The target is a DUF1643 domain-containing protein from Rhizobiaceae.

Target sequence: MTGLQPEACASNAVVSPCGRYRYALGRRWSETGGIVVWIMLNPSQADASSNDPTVRRCISFSRQWGYGAMIAVNLYGLRATNPDELYCEVHPIGPENDTYLAMACREAGSDAGGRGAVVAAWGAHPLARARAGEALRLTGSHMHCLGTTANGCPRHPLYVPSAQPLVSYRQAADA

Starting binder: SDEALYASAAAWIARLIRELEGQGYRVRPRVVEGPGEVIYTLTLARLTADGDDEDAEPVMVMTYRFRRRRN

The predicted pose of the binder on its target:
């Protein structure tokens, strides 16, 4: 049990004591069907703390694909509505972020007989490239995405149609 | 029922706390029960091999909201 698989829990979050970092956010609408892990750039600070537009899109896609839960994790743990704030923070990743990134991916692989999925969805922001290799290493083996940009970056869920298929994600080797 | 919800959440949280303690955390739970829901807040501090002082600074806050299922 990793603390990110709340069978009876509708929603959860893991944050730093100061509140500046959010390492994980979970939503469950069914006790079965497995967990989708979404890896994005950084968490938002919008007032819709339960379900902001990004989380609603992640839930919608995850339900459409037949999953029962989702976990959102990020390349950077710093909560910021404007990603350019990541440049201003000395430690934008946060001390526990990689632990929860790896833990979420393991939980998806062990839940519901291994039927979970890991979705790369961090977009094309320049700071995503600095972290993408580490995220790939921390997840282990297999990732999916909502398609890629021309430069190979996995698309963010707000910027694709609702019918966008889930496909395998492969970062160009040594690119 | 609410009492069944509270008991189920408590059991799940107790298992989570045991696992976190096995990973080297001291866990301080707080619970708020309400109609049709219960919210646990777990404050984690990391225990060290040299730590006789239990005033270790918290490193994590985990919040779990359990709600009664609707069929």

All structures here, and all verdicts on whether binding rises, falls or holds, come from computation rather than measurement.

The first candidate carries S8A/R15P, at two positions in the binder's first helix that make no steady contact with the target. It is expected to be a much weaker binder than the starting design, which remains the current lead. Neither new residue makes steady contact either, and binder Val61 loses touch with target Pro17. Proline may disrupt the helix, though the two substitutions are not tested separately.

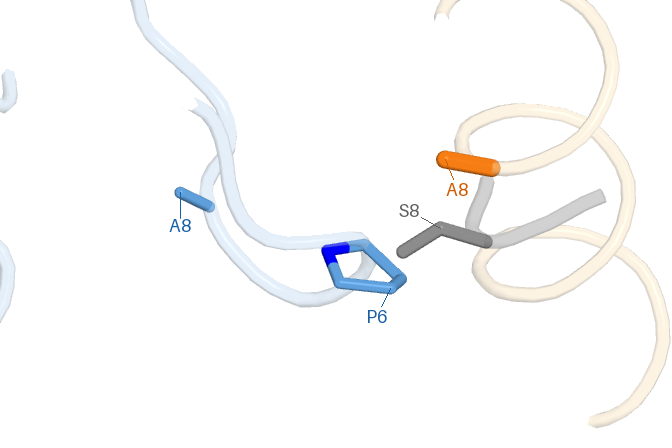
S8A beside target Pro6 and Ala8, with the old side chain in gray, the new one in orange and target residues in blue. These views use one predicted model apiece and draw its polar contacts as dashes; a bond that most other predictions lack is treated as absent in the text.

M62F replaces a methionine on the binder's third strand that rests against target Val14. Much weaker binding is expected, and the complex can no longer be modelled with confidence. A rigid ring may not fit where the flexible methionine does.

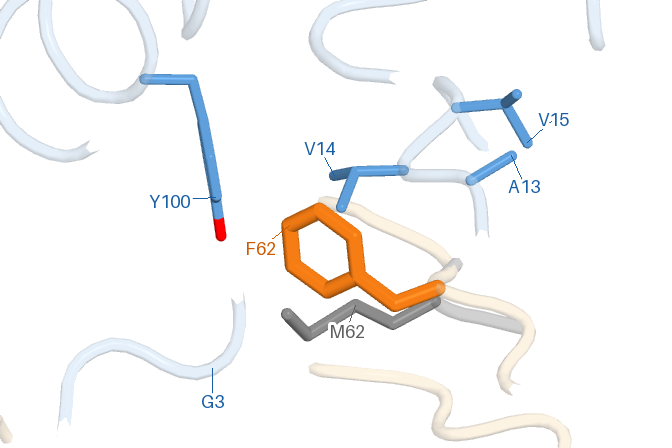
M62F laid onto the lead's pose, near target Ala13, Val14, Val15 and Tyr100.

On the same strand, M60I changes a residue nestled among target Val14, Tyr23, Glu96 and Tyr100. This candidate is expected to be a stronger binder and becomes the current lead. Isoleucine keeps the same partners, so the contacts alone do not explain the gain. Its branched, less flexible side chain may steady the strand while still filling this largely hydrophobic patch.

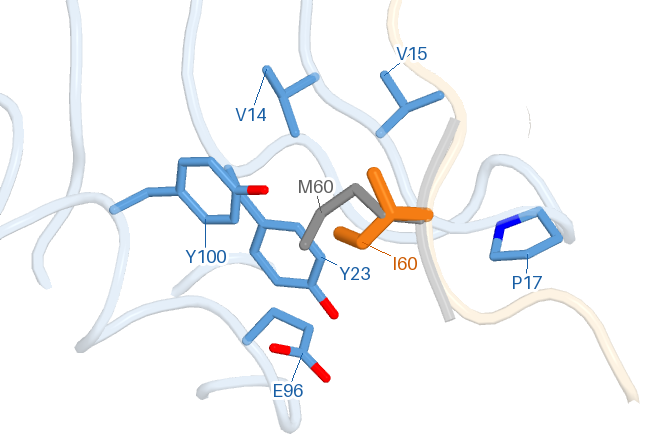
M60I among target Val14, Tyr23, Glu96 and Tyr100.

Binder Val61 forms a backbone hydrogen bond with target Val15 and lies against both Val15 and Pro17. With V61W, the expectation is a far weaker binder. No reliable placement on the target emerges, perhaps because tryptophan is too bulky to let the two strands pair.

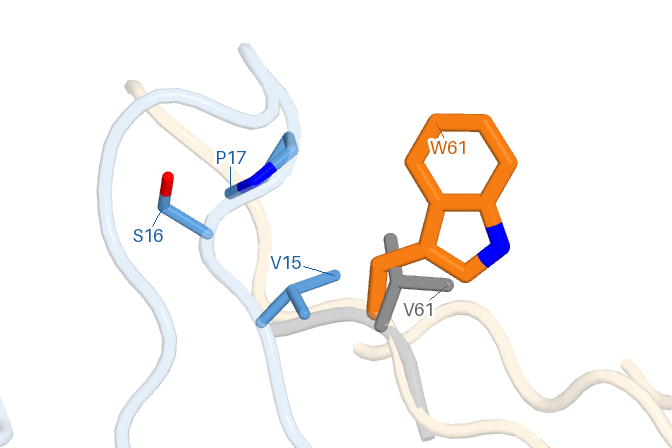
V61W laid onto the lead's pose, beside target Val15, Ser16 and Pro17.

R46E/F66S alters the binder's second-strand arginine, salt-bridged to target Glu96, and its third-strand phenylalanine, which touches target Ala8 and Cys9. Binding is expected to stay about the same, so the lead is kept. The new glutamate sits near the like-charged target Glu96, and the serine only grazes target Ala10. Binder Trp12 trades target Gly3 for Glu7, while binder Arg15 and Arg65 reach target Met1 and Ser49, respectively. Either these gains compensate, or the lost contacts contribute little.

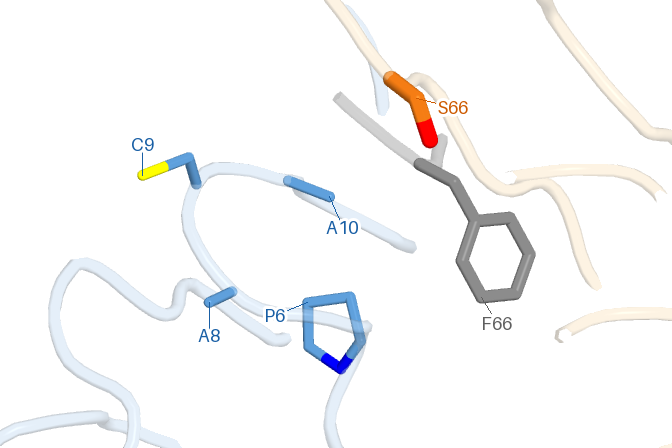
F66S near target Pro6, Ala8, Cys9 and Ala10.

R65Y falls on a third-strand residue whose backbone hydrogen-bonds to target Ala10 and Ser11. The candidate is expected to bind about as well as the current lead and is not adopted. Tyrosine preserves the pairing, which does not directly involve the side chain, and adds contact with target Ala48 and Ser49 to no evident benefit.

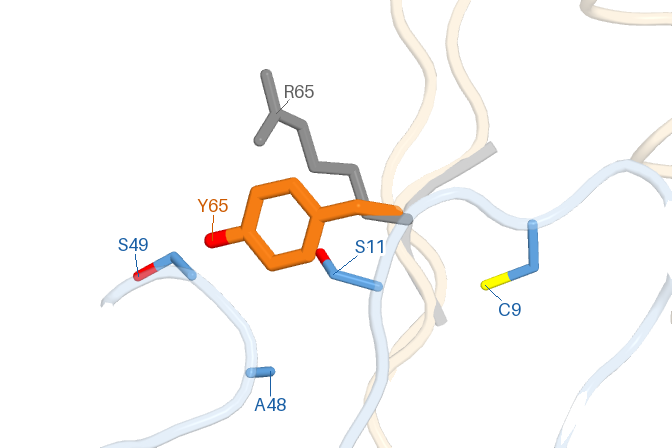
R65Y with target Cys9, Ser11, Ala48 and Ser49.

In Q23Y/F66M, the binder gives up a helix glutamine that brushes target Met1 and the phenylalanine against target Ala8 and Cys9. A weaker binder is expected. The tyrosine only skims target Thr2, and the methionine skims Cys9 and Ala10. Target Cys9 gains binder Arg69 but loses binder Tyr64, and binder Arg65 drops its backbone bond to target Ala10. This end of the pairing may loosen, but losing phenylalanine is an incomplete explanation, since serine was tolerated there alongside R46E.

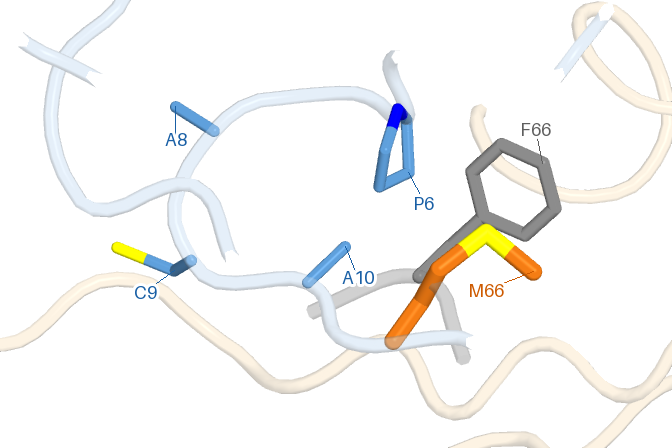
F66M near target Pro6, Ala8, Cys9 and Ala10.

V61I/R69M combines a substitution at the binder valine beside target Val15 and Pro17 with one at a loop arginine that, in the current lead, hydrogen-bonds to the backbone of target Glu7. Expected binding is essentially unchanged, and neither is carried forward. Isoleucine retains the backbone bond and the Pro17 contact. Methionine spreads across target Ala8, Cys9, Ala10, Arg28, Trp29 and Glu31, and binder Arg67 gains a backbone bond to target Ala8. Contacts made by a probably mobile tail may be worth little.

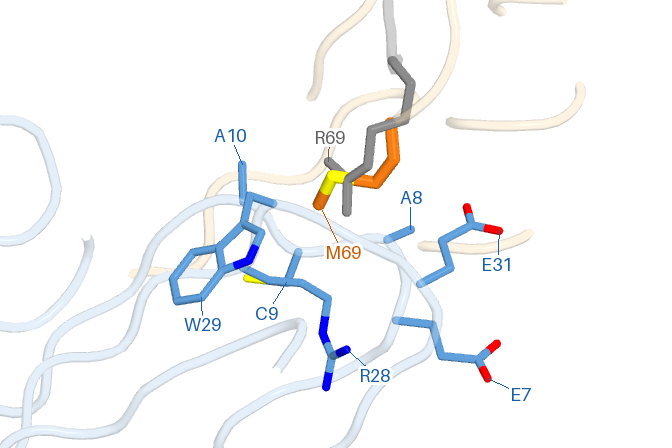
R69M among target Glu7, Ala8, Cys9, Ala10, Arg28, Trp29 and Glu31.

Binder Arg67, late in the third strand, leans on target Ala10. R67M is expected to give an equally strong binder, leaving the lead in place. Methionine makes the same contact, and binder Arg15 picks up target Met1. The positive charge at position 67 appears dispensable.

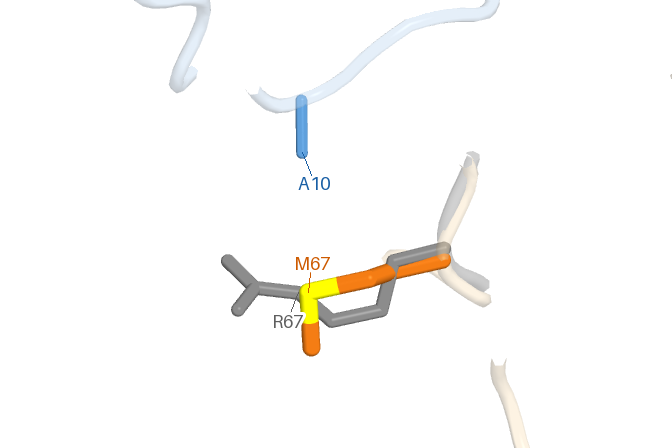
R67M next to target Ala10.

T63L/F66D changes the binder threonine that pairs with the backbone of target Ala13 and touches Ala48, along with the phenylalanine at target Ala8 and Cys9. This is expected to be a much weaker binder. The binder shifts: the leucine meets target Cys9 and the aspartate Ala10, while binder Glu19 reaches target Met103 and Arg106. The backbone bond to Ala13 and the salt bridge to Glu96 disappear, and binder Ile60 leaves target Val14 and Tyr23. Both new residues favor strands less than the old ones, which may let the pairing slip.

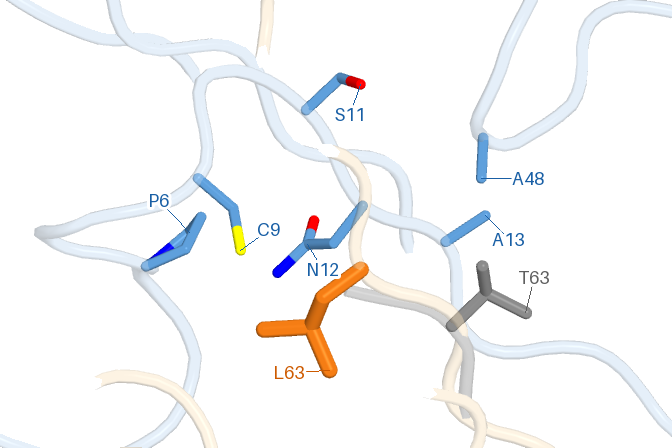
T63L with target Cys9, Ser11, Asn12, Ala13 and Ala48.

L20Y/V61I involves a binder helix leucine touching target Met1 and, again, the valine at target Val15 and Pro17. Neither stronger nor weaker binding is expected, and the current lead stands. The tyrosine lightly meets target Tyr100 and Met103, while isoleucine reproduces valine's contacts. Position 61 seems to accept a slightly larger branched side chain.

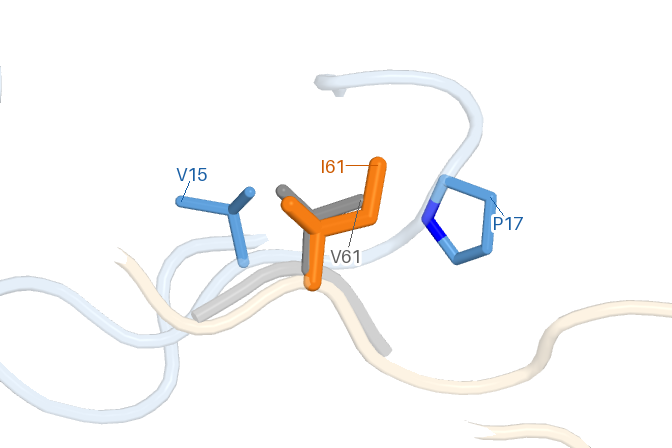
V61I against target Val15 and Pro17.

P58L/R67E replaces the binder's loop proline against target Pro17 and its arginine against target Ala10. The expected result is a far weaker binder, with no dependable model of the complex. The proline may shape the entry to the third strand, or glutamate may be unwelcome near the target's acidic residues. The two effects cannot be separated.

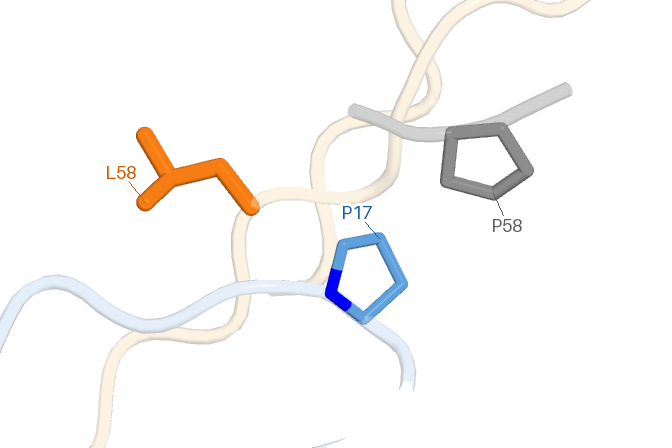
P58L laid onto the lead's pose, beside target Pro17.

R69K revisits the binder arginine bonded to the backbone of target Glu7. It is expected to bind comparably and does not displace the lead. Lysine instead forms a salt bridge with target Glu31, as arginine did in the starting design. The tail apparently has several similarly useful arrangements.

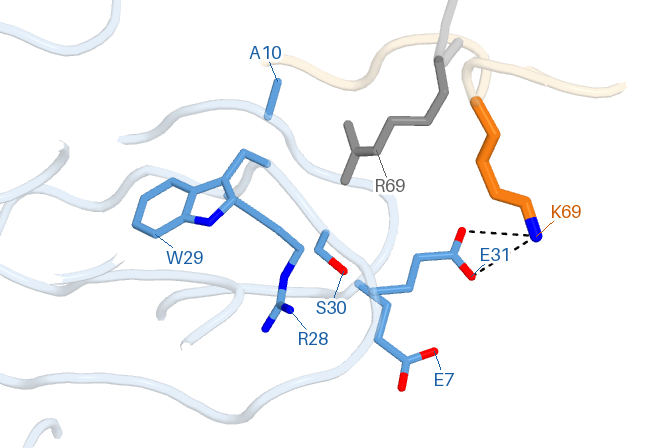
R69K near target Glu7, Arg28, Trp29 and Glu31.

With W12A/R46Q, the binder loses a helix tryptophan lying on target Gly3 and Pro6, and the arginine paired with target Glu96. A much weaker binder is expected, and its position on the target becomes uncertain. Because even charge reversal at position 46 was tolerated alongside F66S, the tryptophan is the likelier cause. Its broad ring may both hold the target's N-terminal segment and support the binder's fold.

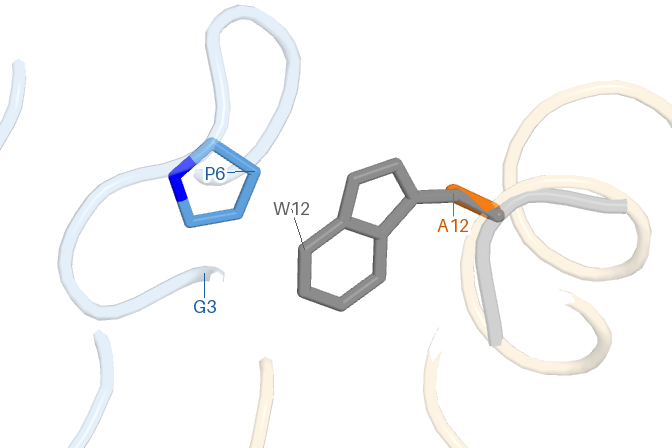
W12A laid onto the lead's pose, near target Gly3 and Pro6.

T63I/R65H acts on the binder threonine at target Ala13 and Ala48 and the arginine paired with target Ala10 and Ser11. It is expected to be a stronger binder, and becomes the current lead with M60I retained. Isoleucine keeps threonine's contacts. Histidine keeps the backbone bond to Ser11, loses that to Ala10 and hydrogen-bonds to target Ser49. Binder Trp12 moves from target Gly3 to Glu7, while binder Tyr64 and Phe66 release target Cys9 and Ala8, respectively. Isoleucine, unlike leucine, shares threonine's strand-favoring branch near the backbone, and it offers Ala48 a more hydrophobic surface. That or the new hydrogen bond could help, but neither is isolated.

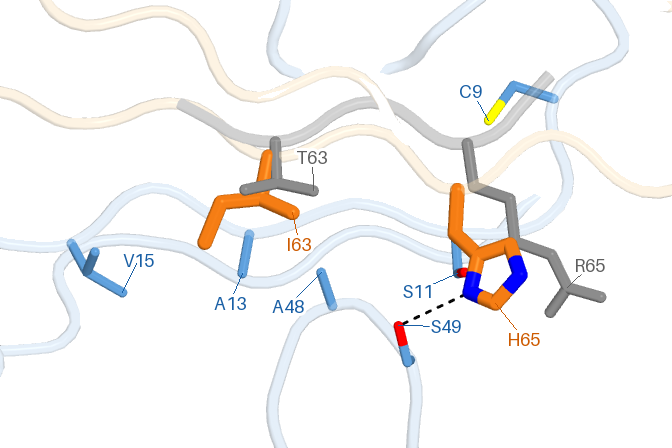
T63I/R65H with target Ser11, Ala13, Ala48 and Ser49.

I60L returns to the binder residue among target Val14, Tyr23, Glu96 and Tyr100. About equal binding is expected, so isoleucine stays. Leucine loses Val14 but keeps the rest, and binder Met62 slips off target Tyr100. This suggests that a compact aliphatic side chain matters more here than exactly where it branches.

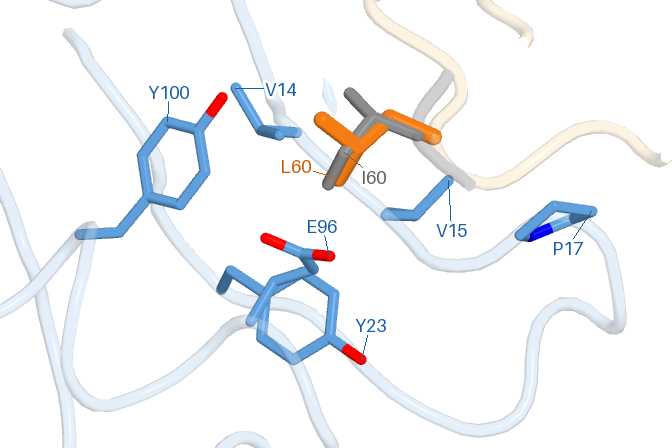
I60L among target Val14, Tyr23, Glu96 and Tyr100.

M62K/R67L exchanges the binder methionine, now against target Val14 and Tyr100, and the arginine, now just brushing target Ser11 and Ser49. The candidate is expected to be a far weaker binder, and no convincing complex forms. Position 67 tolerated methionine earlier, so suspicion falls mainly on placing lysine's charge in a hydrophobic site.

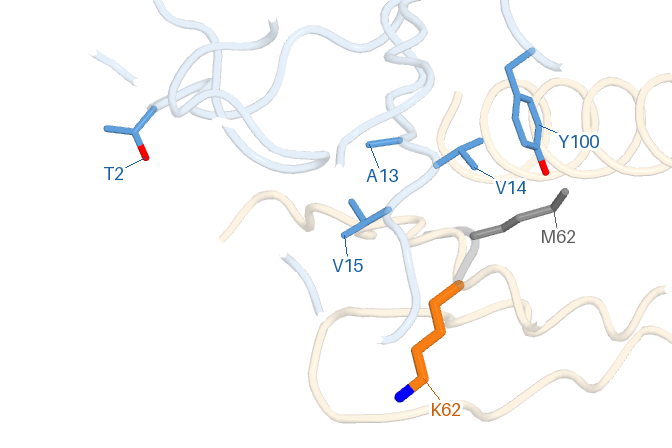
M62K laid onto the lead's pose, near target Ala13, Val14, Val15 and Tyr100.

I60Y/Y64K replaces the binder isoleucine in the patch around target Tyr23 and a tyrosine that touches target Gly3 and Asn12 and hydrogen-bonds to the Gly3 backbone. Binding is expected to be much weaker. The binder moves, leaving the new tyrosine on target Pro17 and the lysine on Ala48. Binder Val59 meets target Glu96, while binder Trp12 and Leu16 lose target Met1. Crowding at position 60, loss of the ring at 64, or both could be responsible.

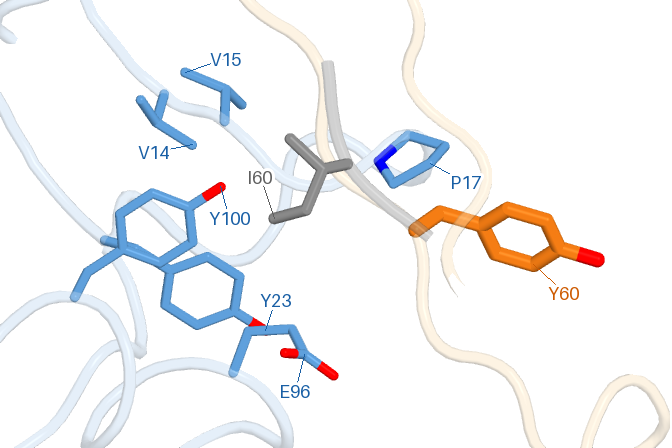
I60Y with target Val14, Pro17, Tyr23, Glu96 and Tyr100.

The best design overall carries M60I/T63I/R65H. It has a confidently modelled interface and is expected to be a much stronger binder than the starting design.

Its sequence: SDEALYASAAAWIARLIRELEGQGYRVRPRVVEGPGEVIYTLTLARLTADGDDEDAEPVIVMIYHFRRRRN

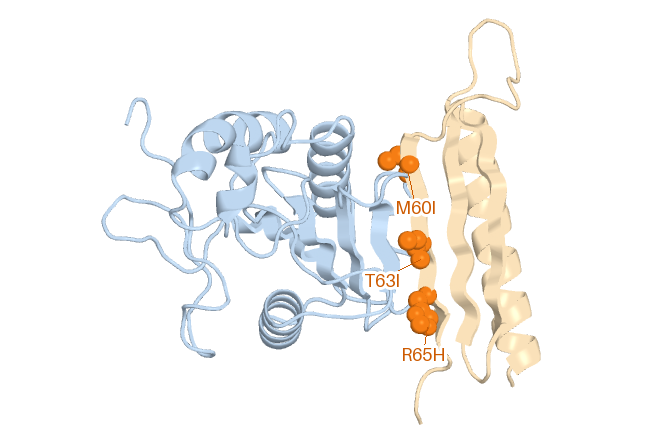
The final complex, with the target in pale blue, the binder in pale orange and side chains that differ from the start as orange spheres.

The predictions favor a binder strand that pairs with the target's through backbone bonds from binder positions 61, 63 and 65 to target Val15, Ala13 and Ser11. Position 60 does best with isoleucine or leucine against target Tyr23, Glu96 and Tyr100. Position 61 suits valine or isoleucine, and 62 suits methionine against target Val14. Isoleucine at 63 and histidine at 65 are favored as a pair, facing target Ala48 and Ser49. Binder Trp12 and Tyr64, which hold the target's N-terminal segment, and binder Pro58 are worth keeping, although each was changed only alongside another substitution.

The predictions argue against large rings at binder positions 61 and 62 and, less certainly, against tyrosine at 60, a charge at 62, proline within the helix, and leucine at 63 combined with aspartate at 66. Extra contacts from the binder's tail bring no expected gain, and the salt bridge to target Glu96 appears less important than a well-fitted central strand.